Mutating an antibody against a Pseudoalteromonas tunicata orphan protein

The target is an orphan protein, or possibly one domain of it, from the marine bacterium Pseudoalteromonas tunicata. The site is mostly helical, with some strand and loop, and the binder is an antibody Fv with a heavy chain (HC) and a light chain (LC).

Target: MKKTDKKMNTAVIKQLNALCDELTFTLTGFRYVSHTLEAKSTQYAITVLLYFDTPENKDAAQLKKGEIVALIQSLLLPTGLTVNEKEIKWLIE

Starting design: VH: DVKLVESGGGLVKLGGSLKLSCAASGFDFSDSRMSWVRQTPEKRLELVAVISILAKNTYYPDTVKGRFTISRDNAQNTLYLQMSSLKSEDTALYYCARVETQEIQGIDYWGQGTTLTVSS VL: DVVMTQTPLSLPVSLGDQASISCRSSQSLLDSGGETYLHWYLQKPGQSPKLLIYKVSNRFSGVPDRFSGSGSGTDFTLKISRVEAEDLGVYFCSQSDGVYATFGGGTKLEIK

Here is the predicted structure of the unmutated complex.
Amino acid sequence: MKKTDKKMNTAVIKQLNALCDELTFTLTGFRYVSHTLEAKSTQYAITVLLYFDTPENKDAAQLKKGEIVALIQSLLLPTGLTVNEKEIKWLIE
Amino acid sequence: DVKLVESGGGLVKLGGSLKLSCAASGFDFSDSRMSWVRQTPEKRLELVAVISILAKNTYYPDTVKGRFTISRDNAQNTLYLQMSSLKSEDTALYYCARVETQEIQGIDYWGQGTTLTVSS
Amino acid sequence: DVVMTQTPLSLPVSLGDQASISCRSSQSLLDSGGETYLHWYLQKPGQSPKLLIYKVSNRFSGVPDRFSGSGSGTDFTLKISRVEAEDLGVYFCSQSDGVYATFGGGTKLEIK
């Protein structure tokens, strides 16, 4: 991984730690967040992975999808990355 | 090194109000979940409030919910606890505490505490 | 609420003795990720609590190796292999998920 890719990934991790912290308070059964970051030409493609303890809790969280997408977008703004619904995966641990 | 210094404790009448402060240093306060824990005269420890890194979310046990408000000023590295409608059972030593969230998922550092005494 | 019960309430010892403190939770502390967030704190006379052991058996920074933790499910133990004067104080167990936490009632380690 290039030096600039490491710097971008570190910046993303910082913002996703804040996301994890907020979701821990608001989403029943939320476990943790992870991500993938892929360098493409002059841009990065990010996937954000949200992990839950049960399918029921995952489905309940998805009812708040709009709020969660907006929070993710707000937190990642300093990194310059664009995240929409399709870049977010909802998973069971 | 991590340092948490509480202040603002004192003697307050039943039904009164008081605001506690905690000055933080030696770590990135703006990147840390924070809490207040109290120790009763019987020496029992009780979680009082928790606040998220961005202050968007809080947790309170039923014993204080609606009466206590945790807040933070990340620019000033300061944590607060606003207490109102004080009861005799709120008499305690109040600790500021950092919550470690990567591995421990619990309190790793405590302040010295500041005393609240609620009198009739 | 998760109730944490400690025994004994008071543990008188001679220096150099082994000491053992029990903590029991009202429900299993094994989470869905296979972790157990059971922690031990020591409050020395006149001081605030300090983290001693985290996640059952991990010593926090600066904690001597004479302290060891063990247990699973609902039953946990803190052991001190050779008690020193600096070990005296009140020991608390705690369970936490990083937001919600409860504490045991404490065990006072004191000299006979």

Numbering is sequential along each chain, and residues without HC or LC belong to the target. Nothing here is measured: both structures and outcomes are computed predictions.

Initially, HC Asp28, HC Arg33 and LC Asp31 form salt bridges with Lys14, Asp21 and Arg31, respectively. CDR-H2 hydrogen-bonds to Glu22, and both chains gather around Phe25. Each candidate is built from and compared with the template, the best design so far.

1. Problem: HC Ile53 in CDR-H2 rests against Asp21 and hydrogen-bonds to it through the backbone; what does HC Ile53Lys do? Solution: It is predicted to improve binding and becomes the template. Lysine keeps both contacts, and HC Tyr59 now meets Phe25. A flexible, positive side chain may suit this acidic neighborhood.

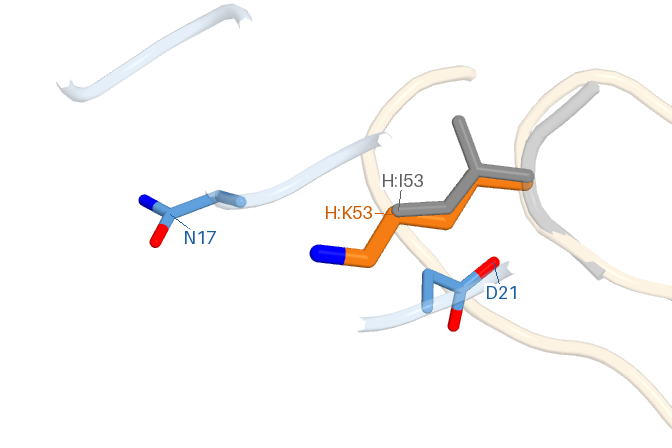
HC Ile53Lys beside Asn17 and Asp21, with the old side chain gray, the new one orange and target residues blue. These views use one predicted model apiece and draw its polar contacts as dashes; the description keeps to bonds found in a majority of the models.

2. Problem: HC Thr58 in CDR-H2 only grazes Phe25; how does HC Thr58Pro fare? Solution: The candidate underperforms in silico and is dropped. Proline is equally peripheral, although HC Leu54 gains a backbone hydrogen bond to Glu22. The contacts don't explain the loss; proline may strain the backbone.

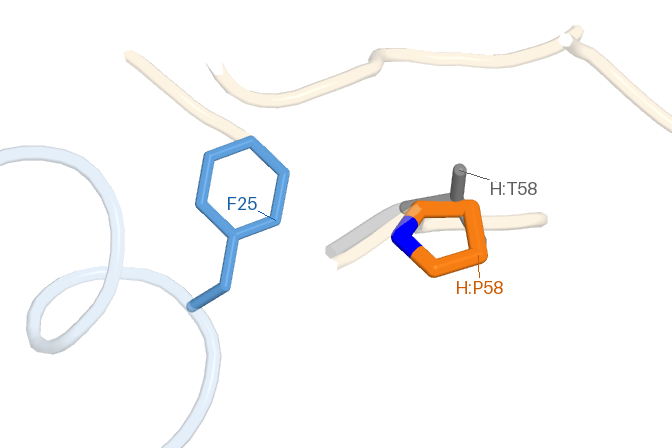
HC Thr58Pro with Phe25.

3. Problem: HC Arg33 in CDR-H1 pairs with Asp21 and leans on Phe25, while HC Lys53 also contacts Asp21; what follows from HC Arg33Phe/Lys53Glu? Solution: The pair is predicted to bind far worse and is discarded. No reliable placement on the target emerges. Removing a salt bridge and adding negative charge near Asp21 could both hurt, but this candidate cannot separate them.

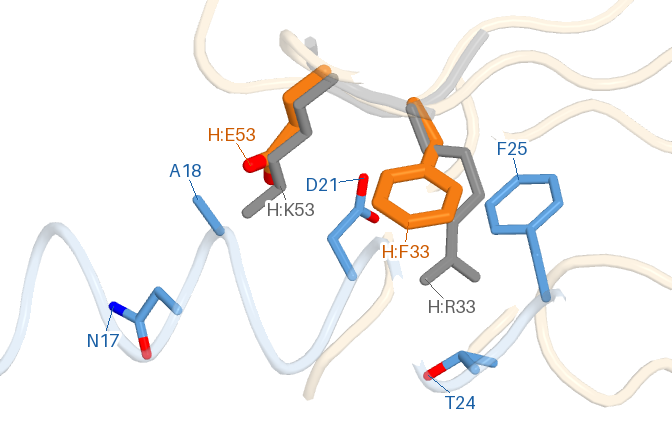
HC Arg33Phe/Lys53Glu overlaid on the template's pose, near Asp21, Thr24 and Phe25.

4. Problem: HC Lys56 in CDR-H2 lies against Glu22 and Leu71; what happens with HC Lys56Ile? Solution: Predicted binding is about the same, so lysine stays. Isoleucine keeps the Glu22 contact and loses Leu71, suggesting that neither the charge nor that extra reach is essential.

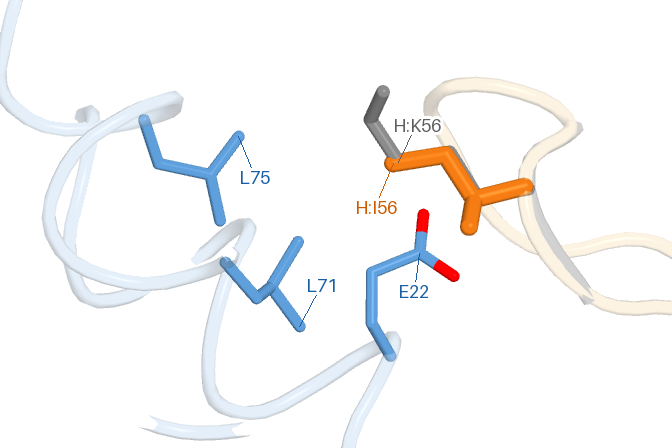
HC Lys56Ile with Glu22, Leu71 and Leu75.

5. Problem: LC Gly98 in CDR-L3 has no consistent target contact; what does LC Gly98Lys change? Solution: This candidate outperforms the template in silico and replaces it. Lysine lies along Thr24 and hydrogen-bonds to the Phe30 backbone. LC Val99 also reaches Thr24, and the HC Leu54 backbone bonds to Glu22. These additions probably outweigh any repulsion between the lysine and nearby Arg31.

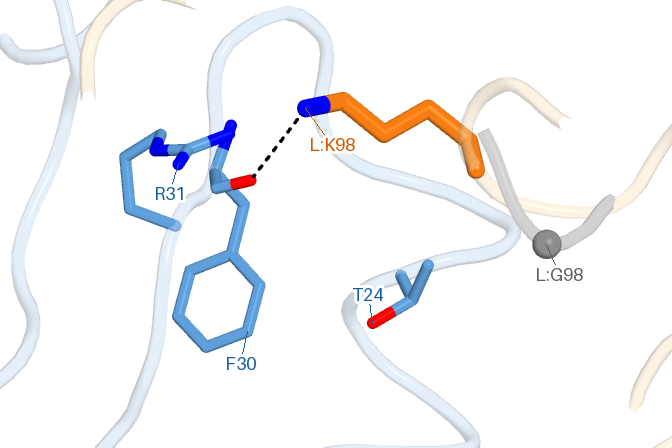
LC Gly98Lys with Thr24, Phe30 and Arg31.

6. Problem: HC Arg33 engages both Asp21 and Phe25; what is the effect of HC Arg33Tyr? Solution: It is predicted to impair binding severely, and arginine stays. The complex cannot be modelled with confidence. Tyrosine could in principle stack on Phe25 but cannot form a salt bridge, so lost charge pairing or the ring's bulk is a likely cause.

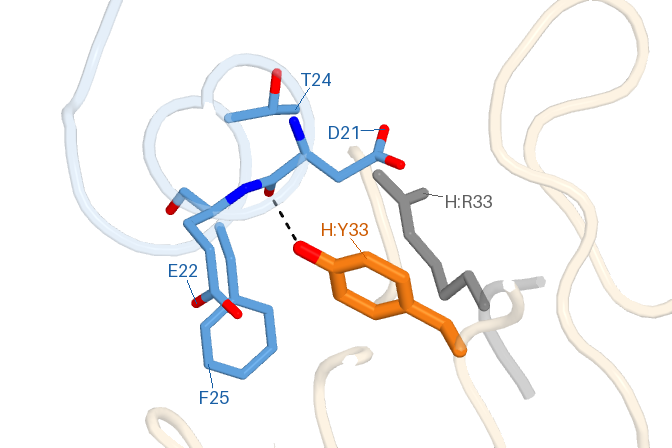
HC Arg33Tyr with Asp21, Glu22, Thr24 and Phe25.

7. Problem: HC Ala55 in CDR-H2 brushes Glu22, and LC Ser32 in CDR-L1 skims Arg31, Asp53 and Glu93; what about HC Ala55Asn/LC Ser32His? Solution: The candidate is predicted to bind worse and is set aside. Asparagine stays marginal, histidine settles against Asp53, and HC Leu54 presses on Glu22. These contacts don't account for the decline, and neither mutation is tested alone.

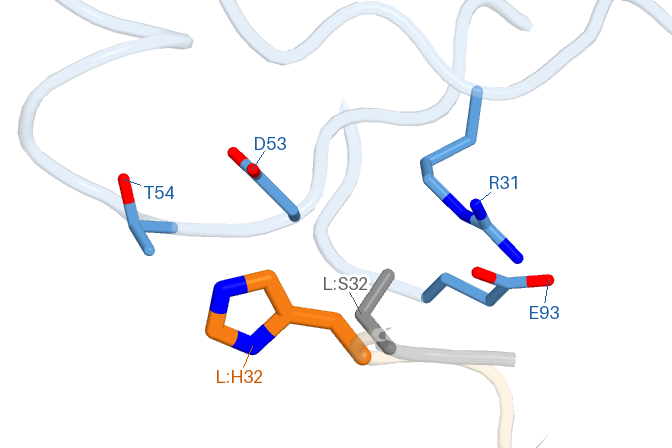
LC Ser32His with Arg31, Asp53, Thr54 and Glu93.

8. Problem: HC Ser52 in CDR-H2 hydrogen-bonds to Glu22 and sits against Phe25; how does HC Ser52His compare? Solution: It underperforms by a wide margin in silico and is rejected. Its position on the target is uncertain, but a histidine ring probably cannot fit the space serine occupies.

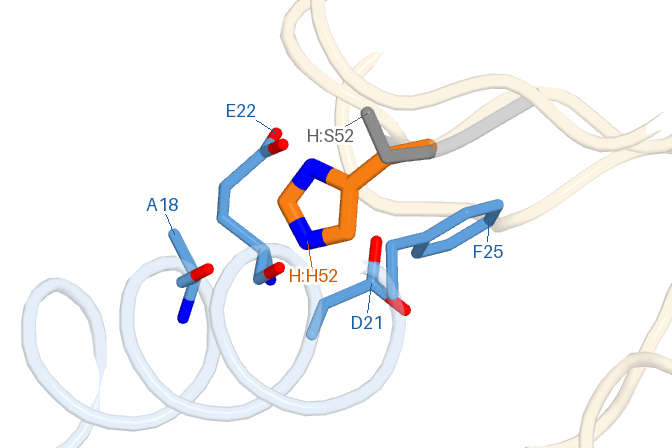
HC Ser52His overlaid on the template's pose, near Asp21, Glu22 and Phe25.

9. Problem: With the same serine still contacting Glu22 and Phe25, what does HC Ser52Ala do? Solution: The mutation is predicted to impair binding, so serine remains. Alanine touches both residues but lacks the hydroxyl that bonds to Glu22. New backbone hydrogen bonds to Glu22 from HC Ala55, HC Lys56 and HC Asn57 apparently fail to compensate.

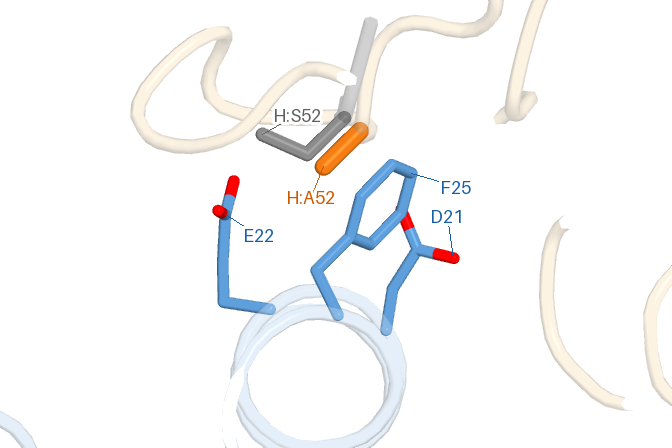
HC Ser52Ala with Asp21, Glu22 and Phe25.

10. Problem: HC Lys53 contacts Asp21, whereas HC Glu100 in CDR-H3 has no lasting target contact; what comes of HC Lys53Met/Glu100Asp? Solution: The pair is predicted to bind better, and both mutations enter the template. Methionine preserves the packing and backbone bond with Asp21, and aspartate still has no regular partner. The contacts leave the gain unexplained, and neither mutation can take sole credit.

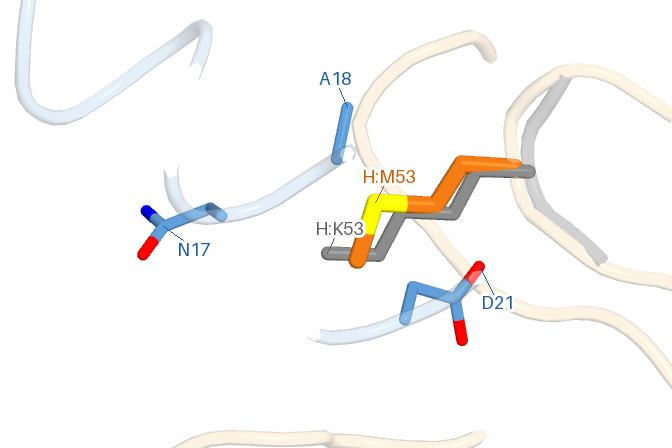
HC Lys53Met with Asn17, Ala18 and Asp21.

11. Problem: LC Val99 in CDR-L3 nestles against Thr24 and Phe25; how does LC Val99Pro fare? Solution: In silico it underperforms sharply, and valine is kept. Proline retains Phe25 but loses Thr24, and the HC Leu54 backbone bond to Glu22 disappears. Meanwhile, LC Ser32 meets Asp53 and the LC Gly33 backbone bonds to Glu93. Proline may reshape the loop and shift the whole antibody.

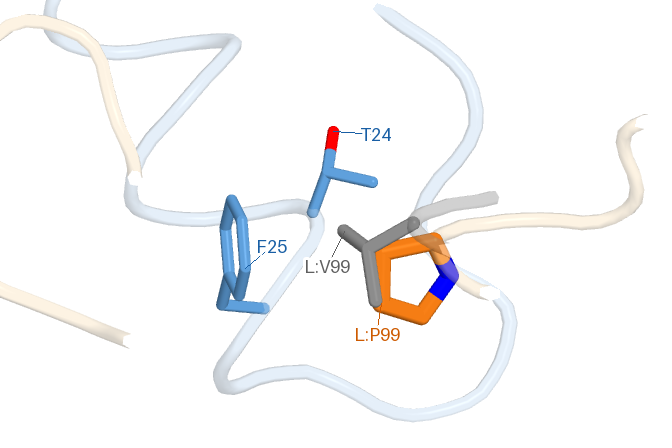
LC Val99Pro with Thr24 and Phe25.

12. Problem: HC Thr58 sits at the fringe of Phe25; what happens with HC Thr58Arg? Solution: Predicted binding hardly changes, and the template stands. Arginine makes the same glancing contact. Tolerance of so large a side chain suggests that proline's earlier cost comes from the backbone.

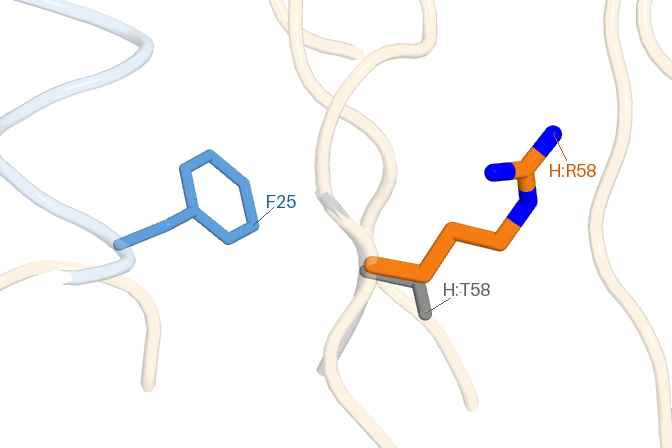
HC Thr58Arg with Phe25.

13. Problem: HC Ser52 still bonds to Glu22 and touches Phe25; what does HC Ser52His do in the current template? Solution: Again it is predicted to bind far worse and is dropped. No dependable bound arrangement appears, consistent with crowding that the neighboring methionine does not relieve.

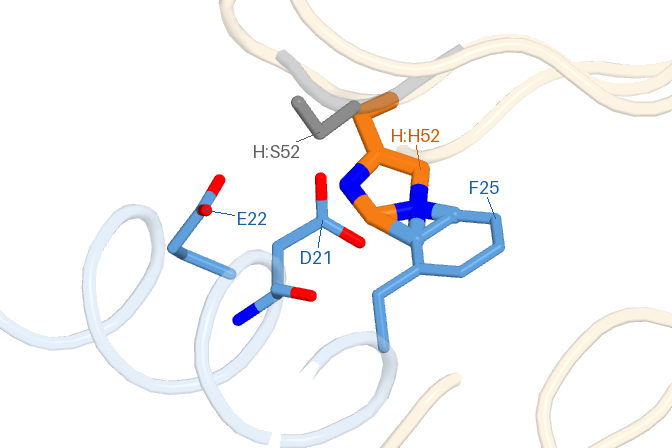
HC Ser52His with Asp21, Glu22 and Phe25.

14. Problem: HC Met53 holds Asp21 through packing and a backbone bond; what does the reversion HC Met53Ile bring? Solution: It underperforms in silico, so methionine stays. Isoleucine keeps those contacts and adds Ala18, while HC Leu54 gains packing with Glu22 and Leu75, so contacts alone don't explain the result. Isoleucine trails both lysine and methionine in their respective comparisons, hinting that an unbranched, flexible side chain fits better.

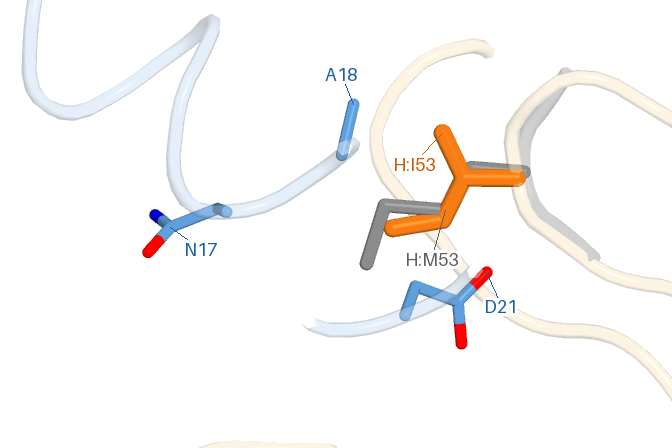
HC Met53Ile with Asn17, Ala18 and Asp21.

15. Problem: In CDR-H2, HC Leu54 touches Ala18 and bonds to Glu22 through its backbone, while HC Lys56 meets Glu22 and Leu71; how does HC Leu54His/Lys56Tyr compare? Solution: It roughly ties in silico and is not adopted. The old contacts persist, histidine adds Leu75, tyrosine hydrogen-bonds to Ser74, and HC Met53 reaches Ala18. The cost of stripping water from polar groups may cancel these gains, or the mutations may offset each other.

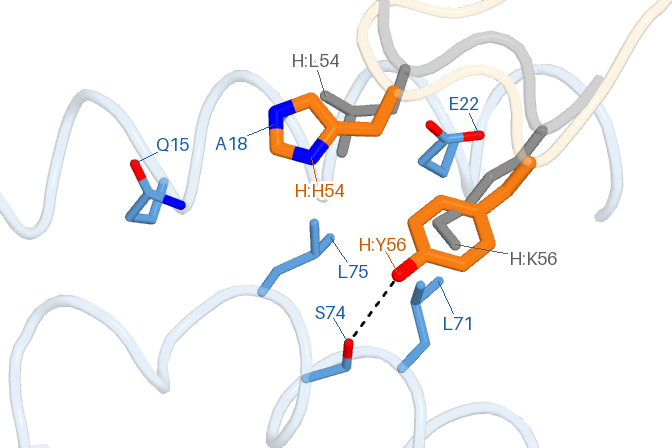
HC Leu54His/Lys56Tyr with Ala18, Glu22, Leu71, Ser74 and Leu75.

16. Problem: HC Gln102 in CDR-H3 hydrogen-bonds to Asn17, and LC Lys98 engages Thr24 and the Phe30 backbone; what results from HC Gln102Ile/LC Lys98Gly? Solution: The pair is predicted to impair binding and is not kept. Isoleucine merely brushes Asn17 and glycine hardly reaches Thr24, although LC Asp31 and LC Ser32 gain packing with Arg31 and Asp53, respectively. Candidate 5 suggests that losing lysine contributes; the glutamine's share is unknown.

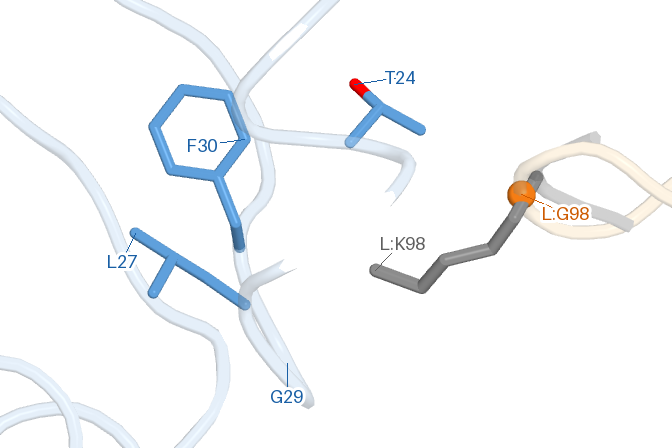
LC Lys98Gly with Thr24, Leu27, Gly29 and Phe30.

The best design is candidate 10, which carries HC Ile53Met/Glu100Asp and LC Gly98Lys and is predicted to bind far better than the start, with a confidently modelled interface.

Final design: VH: DVKLVESGGGLVKLGGSLKLSCAASGFDFSDSRMSWVRQTPEKRLELVAVISMLAKNTYYPDTVKGRFTISRDNAQNTLYLQMSSLKSEDTALYYCARVDTQEIQGIDYWGQGTTLTVSS VL: DVVMTQTPLSLPVSLGDQASISCRSSQSLLDSGGETYLHWYLQKPGQSPKLLIYKVSNRFSGVPDRFSGSGSGTDFTLKISRVEAEDLGVYFCSQSDKVYATFGGGTKLEIK

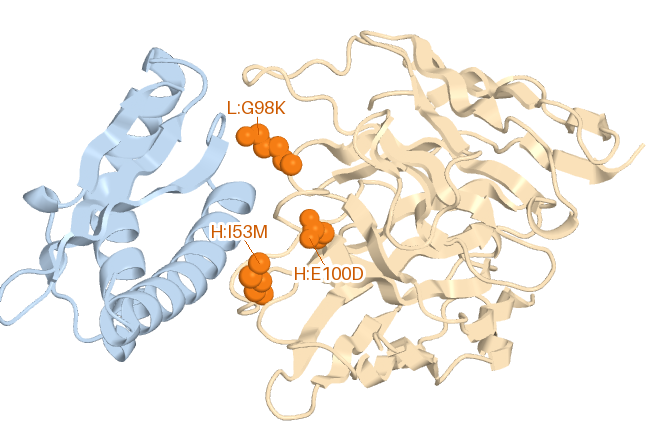
The final complex, with the target pale blue, the binder pale orange and side chains that differ from the start as orange spheres.

The predictions favor a binder centered on Asp21, Glu22 and Phe25. That means arginine at HC 33 to pair with Asp21, and a small hydrogen-bonding serine at HC 52 for Glu22. HC Asn57 also bonds to Glu22, while HC Val50 and LC Val99 give Phe25 nonpolar company. Around this core, they favor a flexible, unbranched residue at HC 53 and lysine at LC 98 to reach Thr24 and Phe30. The salt bridges from HC Asp28 and LC Asp31 persist but go untested, and HC 56 and HC 58 allow some variety.

The same predictions argue against aromatic rings at HC 33, added bulk or a missing hydroxyl at HC 52, and proline at HC 58 or LC 99. Extra contacts at the rim are not expected to repay disruption of the core.